Researcher: The target is a serine hydrolase family protein from Candidatus Wolfebacteria.

Target sequence: MKQRIFIVHGWSAAPDREWFPWLADQLEPYGLAVHIPAMPDTMRPTIDEWVGALHTEIGELRSTDILVGHSIGCQTILRYLELYGDGVSVPVIFVAGWFSLQGLENAEEEDIARPWLDTAINLAFVRERCRPLCVILSDNDPYVALDENKRLFEDRLGGFVTVMHDMGHFSEAAGIYELPIVRDSILKFIL

Starting minibinder sequence: MTEKELYGKVAEPLYPIAKELAAIAKELRKHTIRGTPARRELDVIAFNANRLISHYEQFKKENA

Modelled complex:
Amino acid sequence: MKQRIFIVHGWSAAPDREWFPWLADQLEPYGLAVHIPAMPDTMRPTIDEWVGALHTEIGELRSTDILVGHSIGCQTILRYLELYGDGVSVPVIFVAGWFSLQGLENAEEEDIARPWLDTAINLAFVRERCRPLCVILSDNDPYVALDENKRLFEDRLGGFVTVMHDMGHFSEAAGIYELPIVRDSILKFIL
Amino acid sequence: MTEKELYGKVAEPLYPIAKELAAIAKELRKHTIRGTPARRELDVIAFNANRLISHYEQFKKENA
């Protein structure tokens, strides 16, 4: 039975975007089963639909599973573990994760994001279900303020935060189609 | 010529252009929808312009 990797993409993204296909190709030689579920309504993400879709894709969570999130995909994973992570702890990697956002362009984007910003997560409960937690942030992410979010991941979730230089939001907009730090982190968990 | 001196000569004339480009991109983004081709192009433009602005300002600070 192959060890499973689940990658949850971000707002308005898709499984074939960003660094996700590259990561899947990099992990293929190691015999890992890489899953990148297409989240529903990517232009208007909702907590219930995204967490539900992730739950459907995972089925029964295994202690050998590894979860990787990008941006709102990190929020999806936190909320998934709150609802469905009972009795299991898994390694987690967050890329451009957040508890607060900036740089949203208009009222519609703010309305879409508001439930994700305002609905509480029981972080003490989730902390016990994502060990280890590796968090990768950038010093120039236009959406994710570094200092506040780094502090919260460290203090509330016990995450190991790595700050990278000039990676923006770790997206195609910043020219990021490969992300070796994520591959290397996964390999550390399985080798 | 040192790499620092060469960088300064390249970046100095680009800096005011990058500032204008960042401002224009910010204004135009207000009229786009996330995930569309127009927004994606503006995001690429804004990222690169803002990176040049940040690097040059740091360069000036360190070499003042």

Modeller: All structures and effects on binding described here are computed estimates, and none has been tested experimentally.

Researcher: What does Thr32→Ile + Phe47→Ser do to the binder?

Modeller: It is predicted to be deleterious, and the variant has no reliable placement on the target. Thr32, in the binder's loop, only grazes the target's Asn106, whereas Phe47 on helix 2 lies against the target's Gly168, Ala173 and Ala174. Such small residues leave a surface that an aromatic ring can cover and serine cannot. Losing that cover is a plausible cause, though the two substitutions are not separated. The starting design stays.

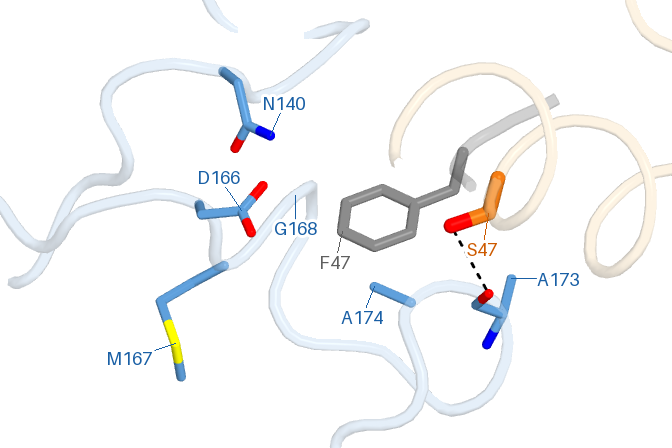
Phe47→Ser near the target's Gly168, Ala173 and Ala174, with the old side chain in gray, the new one in orange and target residues in blue. Here and below, any dashes link polar atoms that lie close in one sampled model; the description keeps to bonds found in a majority of the models.

Researcher: How about Arg34→Met + Asn50→Arg?

Modeller: This pair is predicted to be neutral, so it is not kept. In the loop, Arg34 rests on the target's Trp11 and Ser12 and forms a salt bridge with its Glu109. Methionine gives up the bridge but packs against Trp11 and Glu109, with a backbone hydrogen bond to the latter. Position 50 on helix 2 makes no lasting contact either way. Elsewhere, the binder's Lys30 gains a backbone hydrogen bond to the target's Asn106, while Phe47 loses touch with Ala173. The gains and losses may cancel.

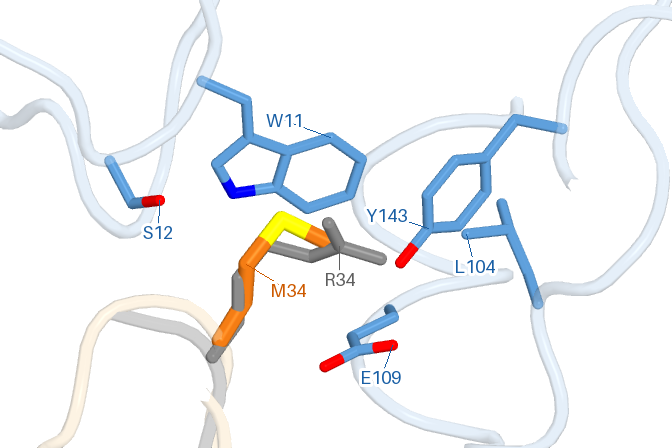
Arg34→Met beside the target's Trp11, Ser12 and Glu109.

Researcher: And Lys30→Phe + Asp43→Met?

Modeller: That is computed to be strongly unfavorable, with no dependable bound arrangement. Lys30 on helix 1 brushes the target's Glu105 and Asn106, and Asp43 on helix 2 brushes its Tyr143 and Ala173. Both charged residues become hydrophobic, which may suit these partly polar surroundings poorly, but such light contacts do not explain so large a loss.

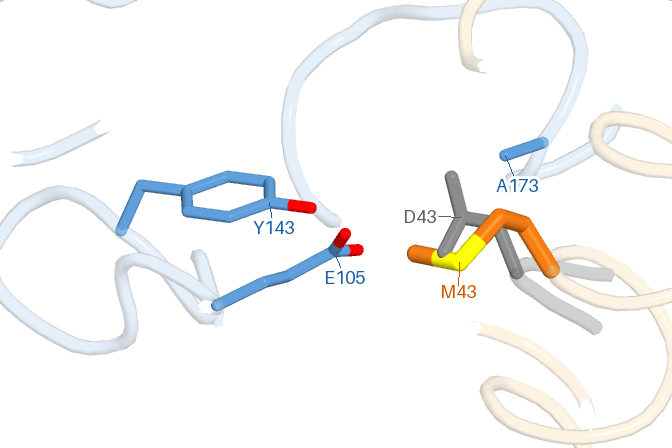
Asp43→Met with the target's Glu105, Tyr143 and Ala173.

Researcher: What happens with Arg34→Met + His55→Lys?

Modeller: The modelled interaction is about as strong as before, and the starting design remains the best design so far. Met34 again trades the salt bridge for packing on the target's Trp11 and Glu109. His55 on helix 2 had a hydrogen bond to the target's Asp166, and lysine finds no stable partner despite its complementary charge. The binder's Arg40 also stops packing against the target's Arg17. The His55 bond seems dispensable, at least in this combination.

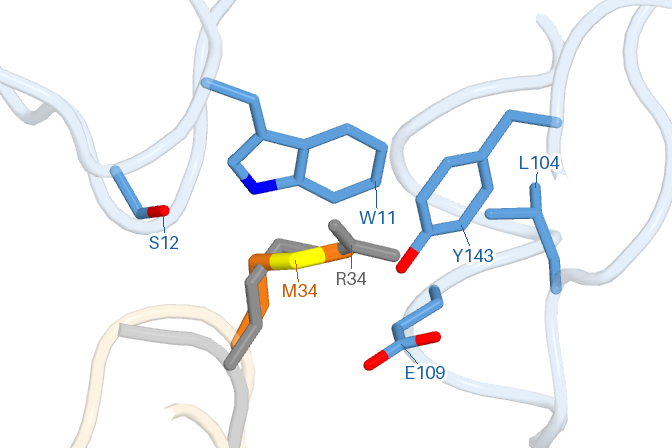
Arg34→Met among the target's Trp11, Leu104, Glu109 and Tyr143.

Researcher: What comes of Gly35→Tyr + Arg40→Tyr?

Modeller: The modelled interaction gets much weaker, and no convincing complex emerges. Gly35 in the loop lies just within reach of the target's Ser12 and Met43. Arg40 on helix 2 presses against the target's Arg17, so tyrosine would remove a potential repulsion. However, glycine allows tight turns and takes little room, and two new rings could distort the loop or crowd the interface. Either substitution might be responsible.

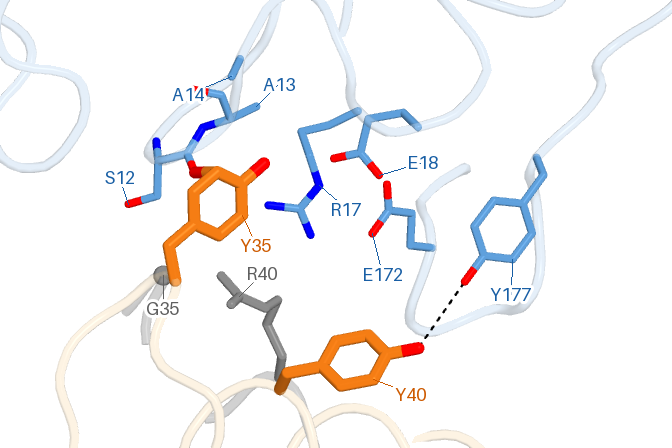
Gly35→Tyr + Arg40→Tyr near the target's Ser12, Arg17 and Glu172.

Researcher: What about Lys9→Met + Leu52→Phe?

Modeller: The pair is predicted to be beneficial, and this variant becomes the best design so far. Neither position 9 on helix 1 nor position 52 on helix 2 has a persistent contact with the target, before or after, so the interface does not explain the gain. The new side chains might help the binder's helices pack together, but that is conjecture.

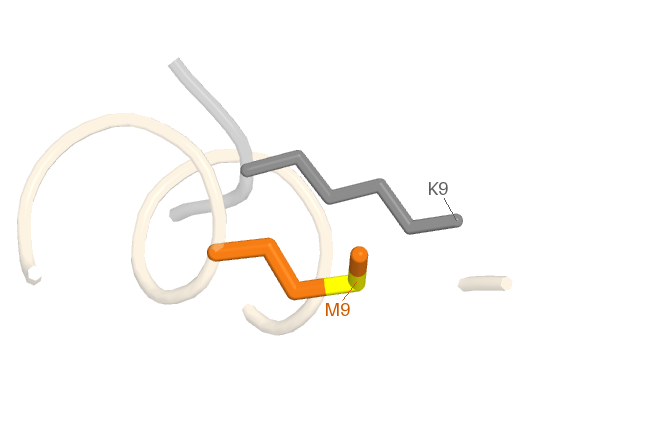
Lys9→Met, with no target residue close enough to be drawn.

Researcher: With those two in place, how does Lys26→Asp + Asp43→Gln fare?

Modeller: It is predicted to be severely deleterious, leaving the binder's position uncertain. Lys26 on helix 1 is at the edge of the target's Glu105, so aspartate would put one negative charge near another. Glutamine removes the charge from position 43, beside the target's Tyr143 and Ala173. Repulsion is a reasonable guess, but this is also another large loss involving Asp43.

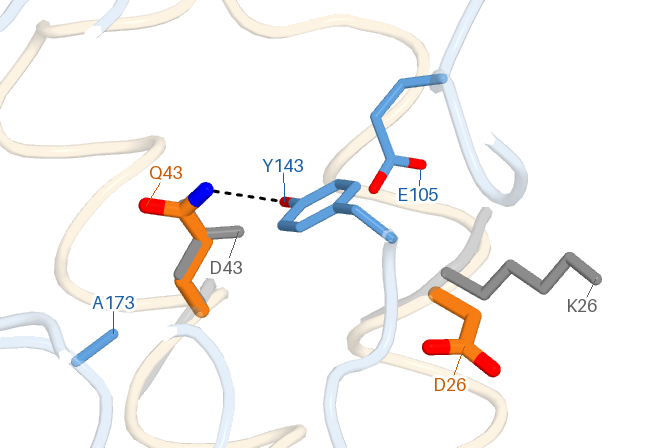
Asp43→Gln + Lys26→Asp with the target's Glu105, Tyr143 and Ala173.

Researcher: And Lys26→Arg + Lys30→Arg?

Modeller: These are computed to be unfavorable, so both lysines stay. The arginines make the same glancing contacts, position 26 with the target's Glu105 and position 30 with its Glu105 and Asn106. The charge is preserved and the bulkier ends find nothing new, but the contacts give no clear reason for the decline.

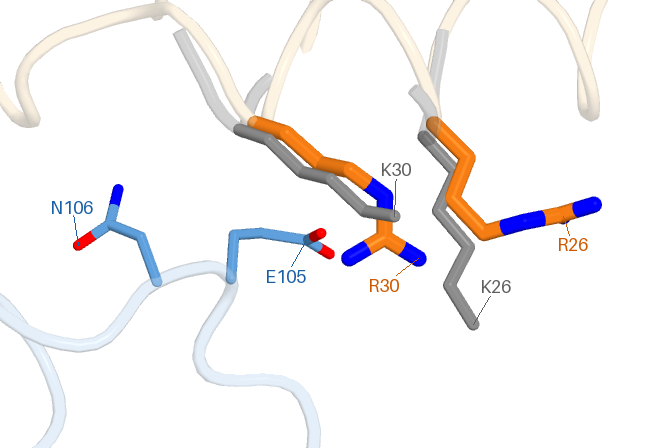
Lys30→Arg + Lys26→Arg beside the target's Glu105 and Asn106.

Researcher: What is the effect of Arg34→Trp + His55→Asn?

Modeller: A large weakening of the modelled interaction, with no trustworthy docking. Tryptophan cannot keep Arg34's salt bridge to the target's Glu109, and asparagine replaces the histidine that bonded to its Asp166. Both interactions were lost earlier without a net penalty, so I suspect shape. A broad, rigid ring may not fit beside the target's Trp11 and Ser12 as a flexible chain does, although asparagine may contribute too.

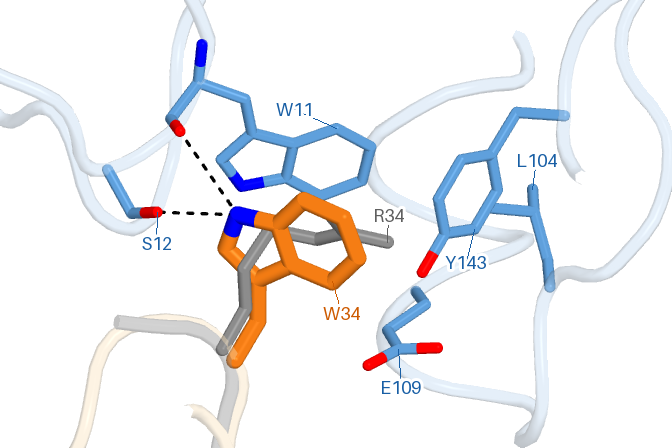
Arg34→Trp next to the target's Trp11, Ser12 and Glu109.

Researcher: How does Lys30→Ala + Arg51→Met compare?

Modeller: It is predicted to be deleterious and is set aside. In the best design so far, Arg51 on helix 2 both lies against the target's Asp166 and forms a salt bridge with it. Methionine keeps only the packing. Ala30 makes a backbone hydrogen bond to the target's Asn106 but removes a positive charge near Glu105. The lost bridge is the more visible cost, though either missing charge could matter.

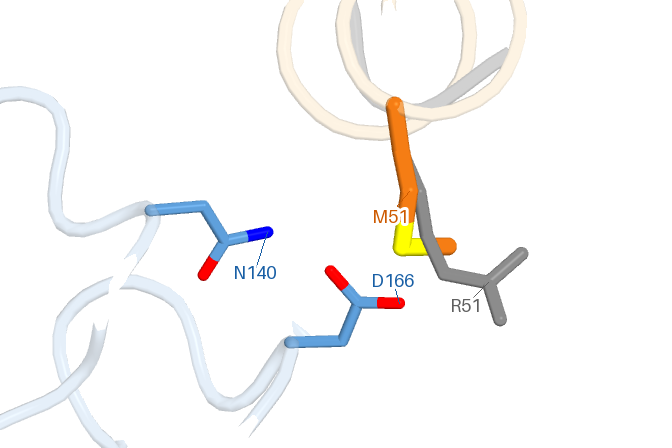
Arg51→Met near the target's Asn140 and Asp166.

Researcher: What about Arg29→Met + Arg34→Met?

Modeller: The modelled interaction gets stronger, and both substitutions are carried forward. Arg29 on helix 1 had a salt bridge to the target's Glu105 and a hydrogen bond to its Tyr143. Met29 only packs against Glu105, but the binder's Lys26 now supplies a salt bridge to that residue. Met34 lies on the target's Trp11 and Glu109. Since Met34 appeared in two neutral variants, position 29 may matter more here, though it is not changed alone.

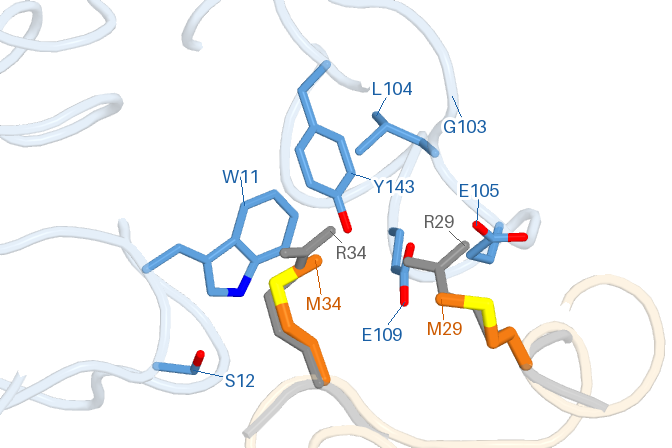
Arg34→Met + Arg29→Met with the target's Trp11, Glu105, Glu109 and Tyr143.

Researcher: From there, what does Met34→Arg + Thr36→Ser give?

Modeller: Essentially no change in predicted binding, so Met34 and Thr36 remain. The restored arginine packs against the target's Trp11, Glu109 and Tyr143 without recovering its salt bridge. In the same loop, serine skims the target's Met43 just as threonine did. This suggests that position 34 contributes mainly through a long, flexible chain, charged or not.

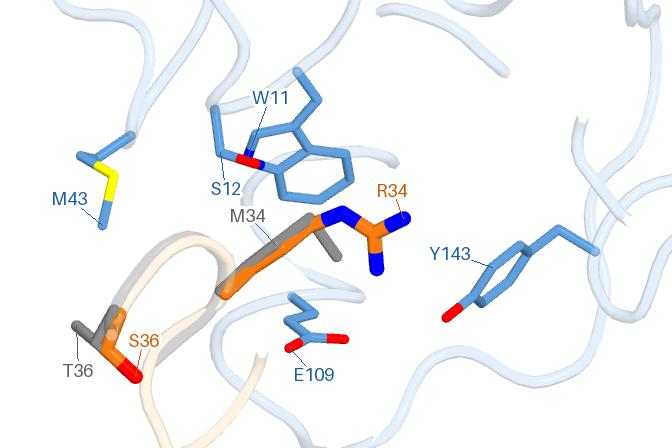
Met34→Arg + Thr36→Ser near the target's Trp11, Met43, Glu109 and Tyr143.

Researcher: And Lys30→Thr + Arg39→Thr?

Modeller: That variant is computed to be highly unfavorable, and its binding mode cannot be assigned with confidence. Lys30 had a backbone hydrogen bond to the target's Asn106. Arg39 on helix 2 lay against the target's Glu105 and formed a salt bridge with its Glu109, a role for which threonine lacks both reach and charge. That is a likely cause, but threonine also suits helices less well, so both sites could suffer.

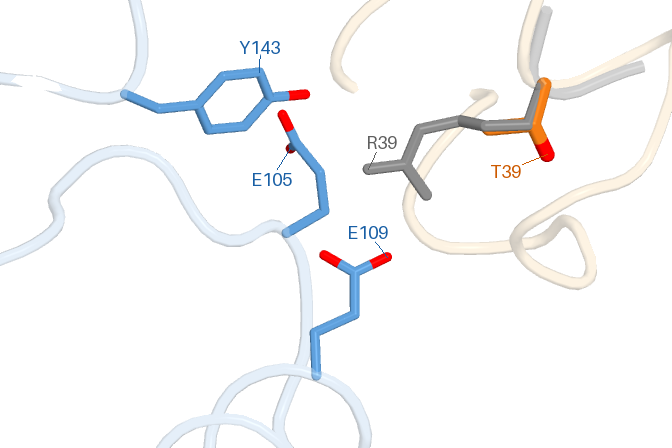
Arg39→Thr, with the variant laid onto the earlier design's pose, near the target's Glu105, Glu109 and Tyr143.

Researcher: What follows from Met34→Lys + Asp43→Arg?

Modeller: The modelled interaction becomes far weaker, and the binder finds no well-defined position. Met34 was resting on the target's Trp11 and Glu109, and Asp43 was lightly touching its Tyr143 and Ala173. Position 34 tolerates arginine, so positive charge there is an unlikely explanation by itself. Reversing the charge at 43, close to the binder's own Arg39 and Arg40, is more suspect, though unproven.

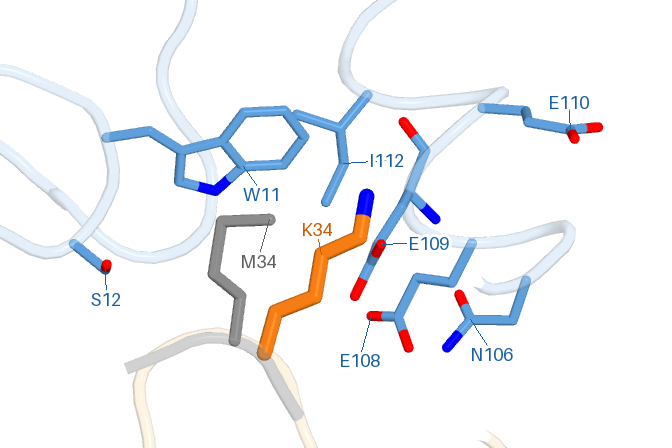
Met34→Lys, with the variant laid onto the earlier design's pose, near the target's Trp11, Ser12 and Glu109.

Researcher: How about Met29→Lys + Gln58→Lys?

Modeller: This is computed to be favorable and becomes the best design so far. Lys29 keeps methionine's packing on the target's Glu105 and adds a salt bridge to it. Position 58 on helix 2 has no regular target contact with either residue. The binder's Phe47 regains the target's Ala173, while Lys26 stops packing on Glu105 and Met34 on Glu109. The new bridge is the likeliest benefit, although Lys58 may share the credit.

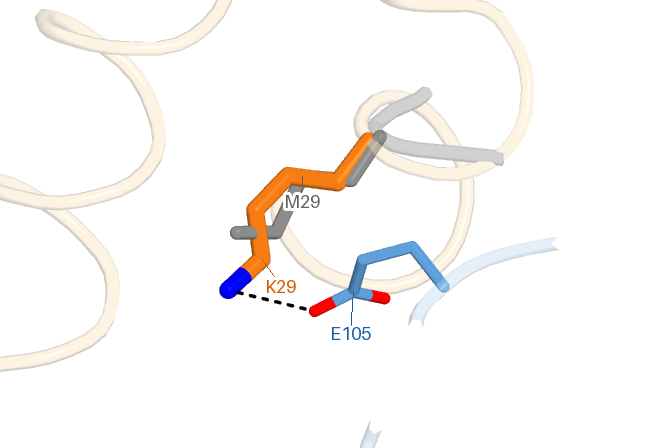
Met29→Lys beside the target's Glu105.

Researcher: What does Lys29→Arg + Met34→Thr do?

Modeller: It is predicted to be strongly deleterious. Arg29 still lies against the target's Glu105 and hydrogen bonds to its Tyr143, but the salt bridge disappears. Thr34 retains contact with the target's Trp11 and Ser12, adding a hydrogen bond to Ser12 and a backbone one to Glu109. Meanwhile, the binder's Lys30 replaces Arg39 in packing on Glu105. The extra hydrogen bonds apparently do not make up for the lost bridge or the shorter chain at 34, though the size of the drop is hard to explain.

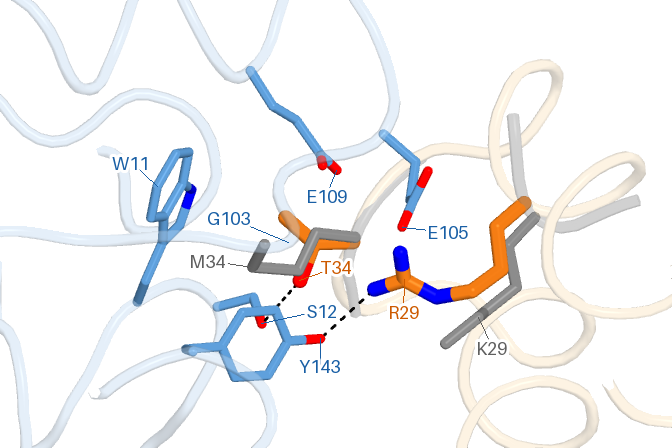
Met34→Thr + Lys29→Arg with the target's Trp11, Ser12, Glu105, Glu109 and Tyr143.

Researcher: And Arg40→Gln + Asp43→Leu?

Modeller: The pair is computed to be very unfavorable. Gln40 removes the positive charge near the target's Arg17 and only grazes Arg17, Glu172 and Ala173. Leu43 touches the target's Tyr143 and Ala173 as lightly as aspartate did. The binder's Met34 regains the target's Glu109, and Phe47 loses Ala173. These small shifts do not account for the outcome, but every variant replacing Asp43 has suffered heavily. It may help organize the binder's nearby arginines.

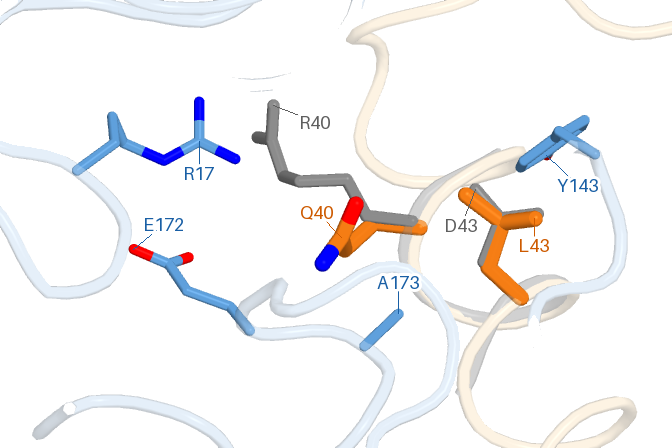
Arg40→Gln + Asp43→Leu near the target's Arg17, Tyr143, Glu172 and Ala173.

Researcher: Which design is best overall?

Modeller: The one carrying Lys9→Met + Arg29→Lys + Arg34→Met + Leu52→Phe + Gln58→Lys relative to the start. Its predicted binding is far stronger, and its interface is modelled with confidence.

Final sequence: MTEKELYGMVAEPLYPIAKELAAIAKELKKHTIMGTPARRELDVIAFNANRFISHYEKFKKENA

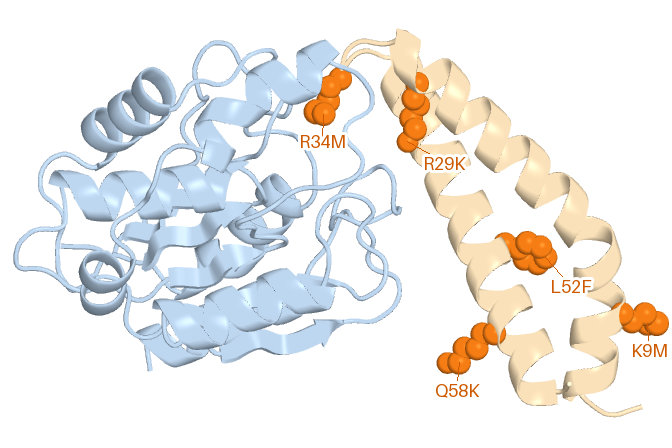
The whole final complex, with the target in pale blue, the binder in pale orange and side chains that differ from the start as orange spheres.

Researcher: What does this target want from a binder?

Modeller: The predictions favor positive side chains facing its acidic residues: the binder's Lys29 at Glu105, Arg39 at Glu109 and Arg51 at Asp166. They favor a long, flexible side chain such as methionine at position 34, against the target's Trp11 and Ser12. The target's patch of Gly168, Ala173 and Ala174 appears to suit hydrophobic cover, supplied by the binder's Phe47 with Val44 on Ala173. Backbone hydrogen bonds from the binder's Lys30 and Thr32 hold the target's Asn106, while the bond from His55 to Asp166 seems less essential.

They also favor keeping the binder's Asp43, and Met9, Phe52 and Lys58 arrive in improved variants without steady target contacts. The predictions argue against rings at 34 or 35, short side chains at 34, 39 or 47, and negative charge near the target's Glu105. Neither variant that replaces Arg40 does better, despite its closeness to the target's Arg17. Because the substitutions come in pairs, each single-position preference remains an inference.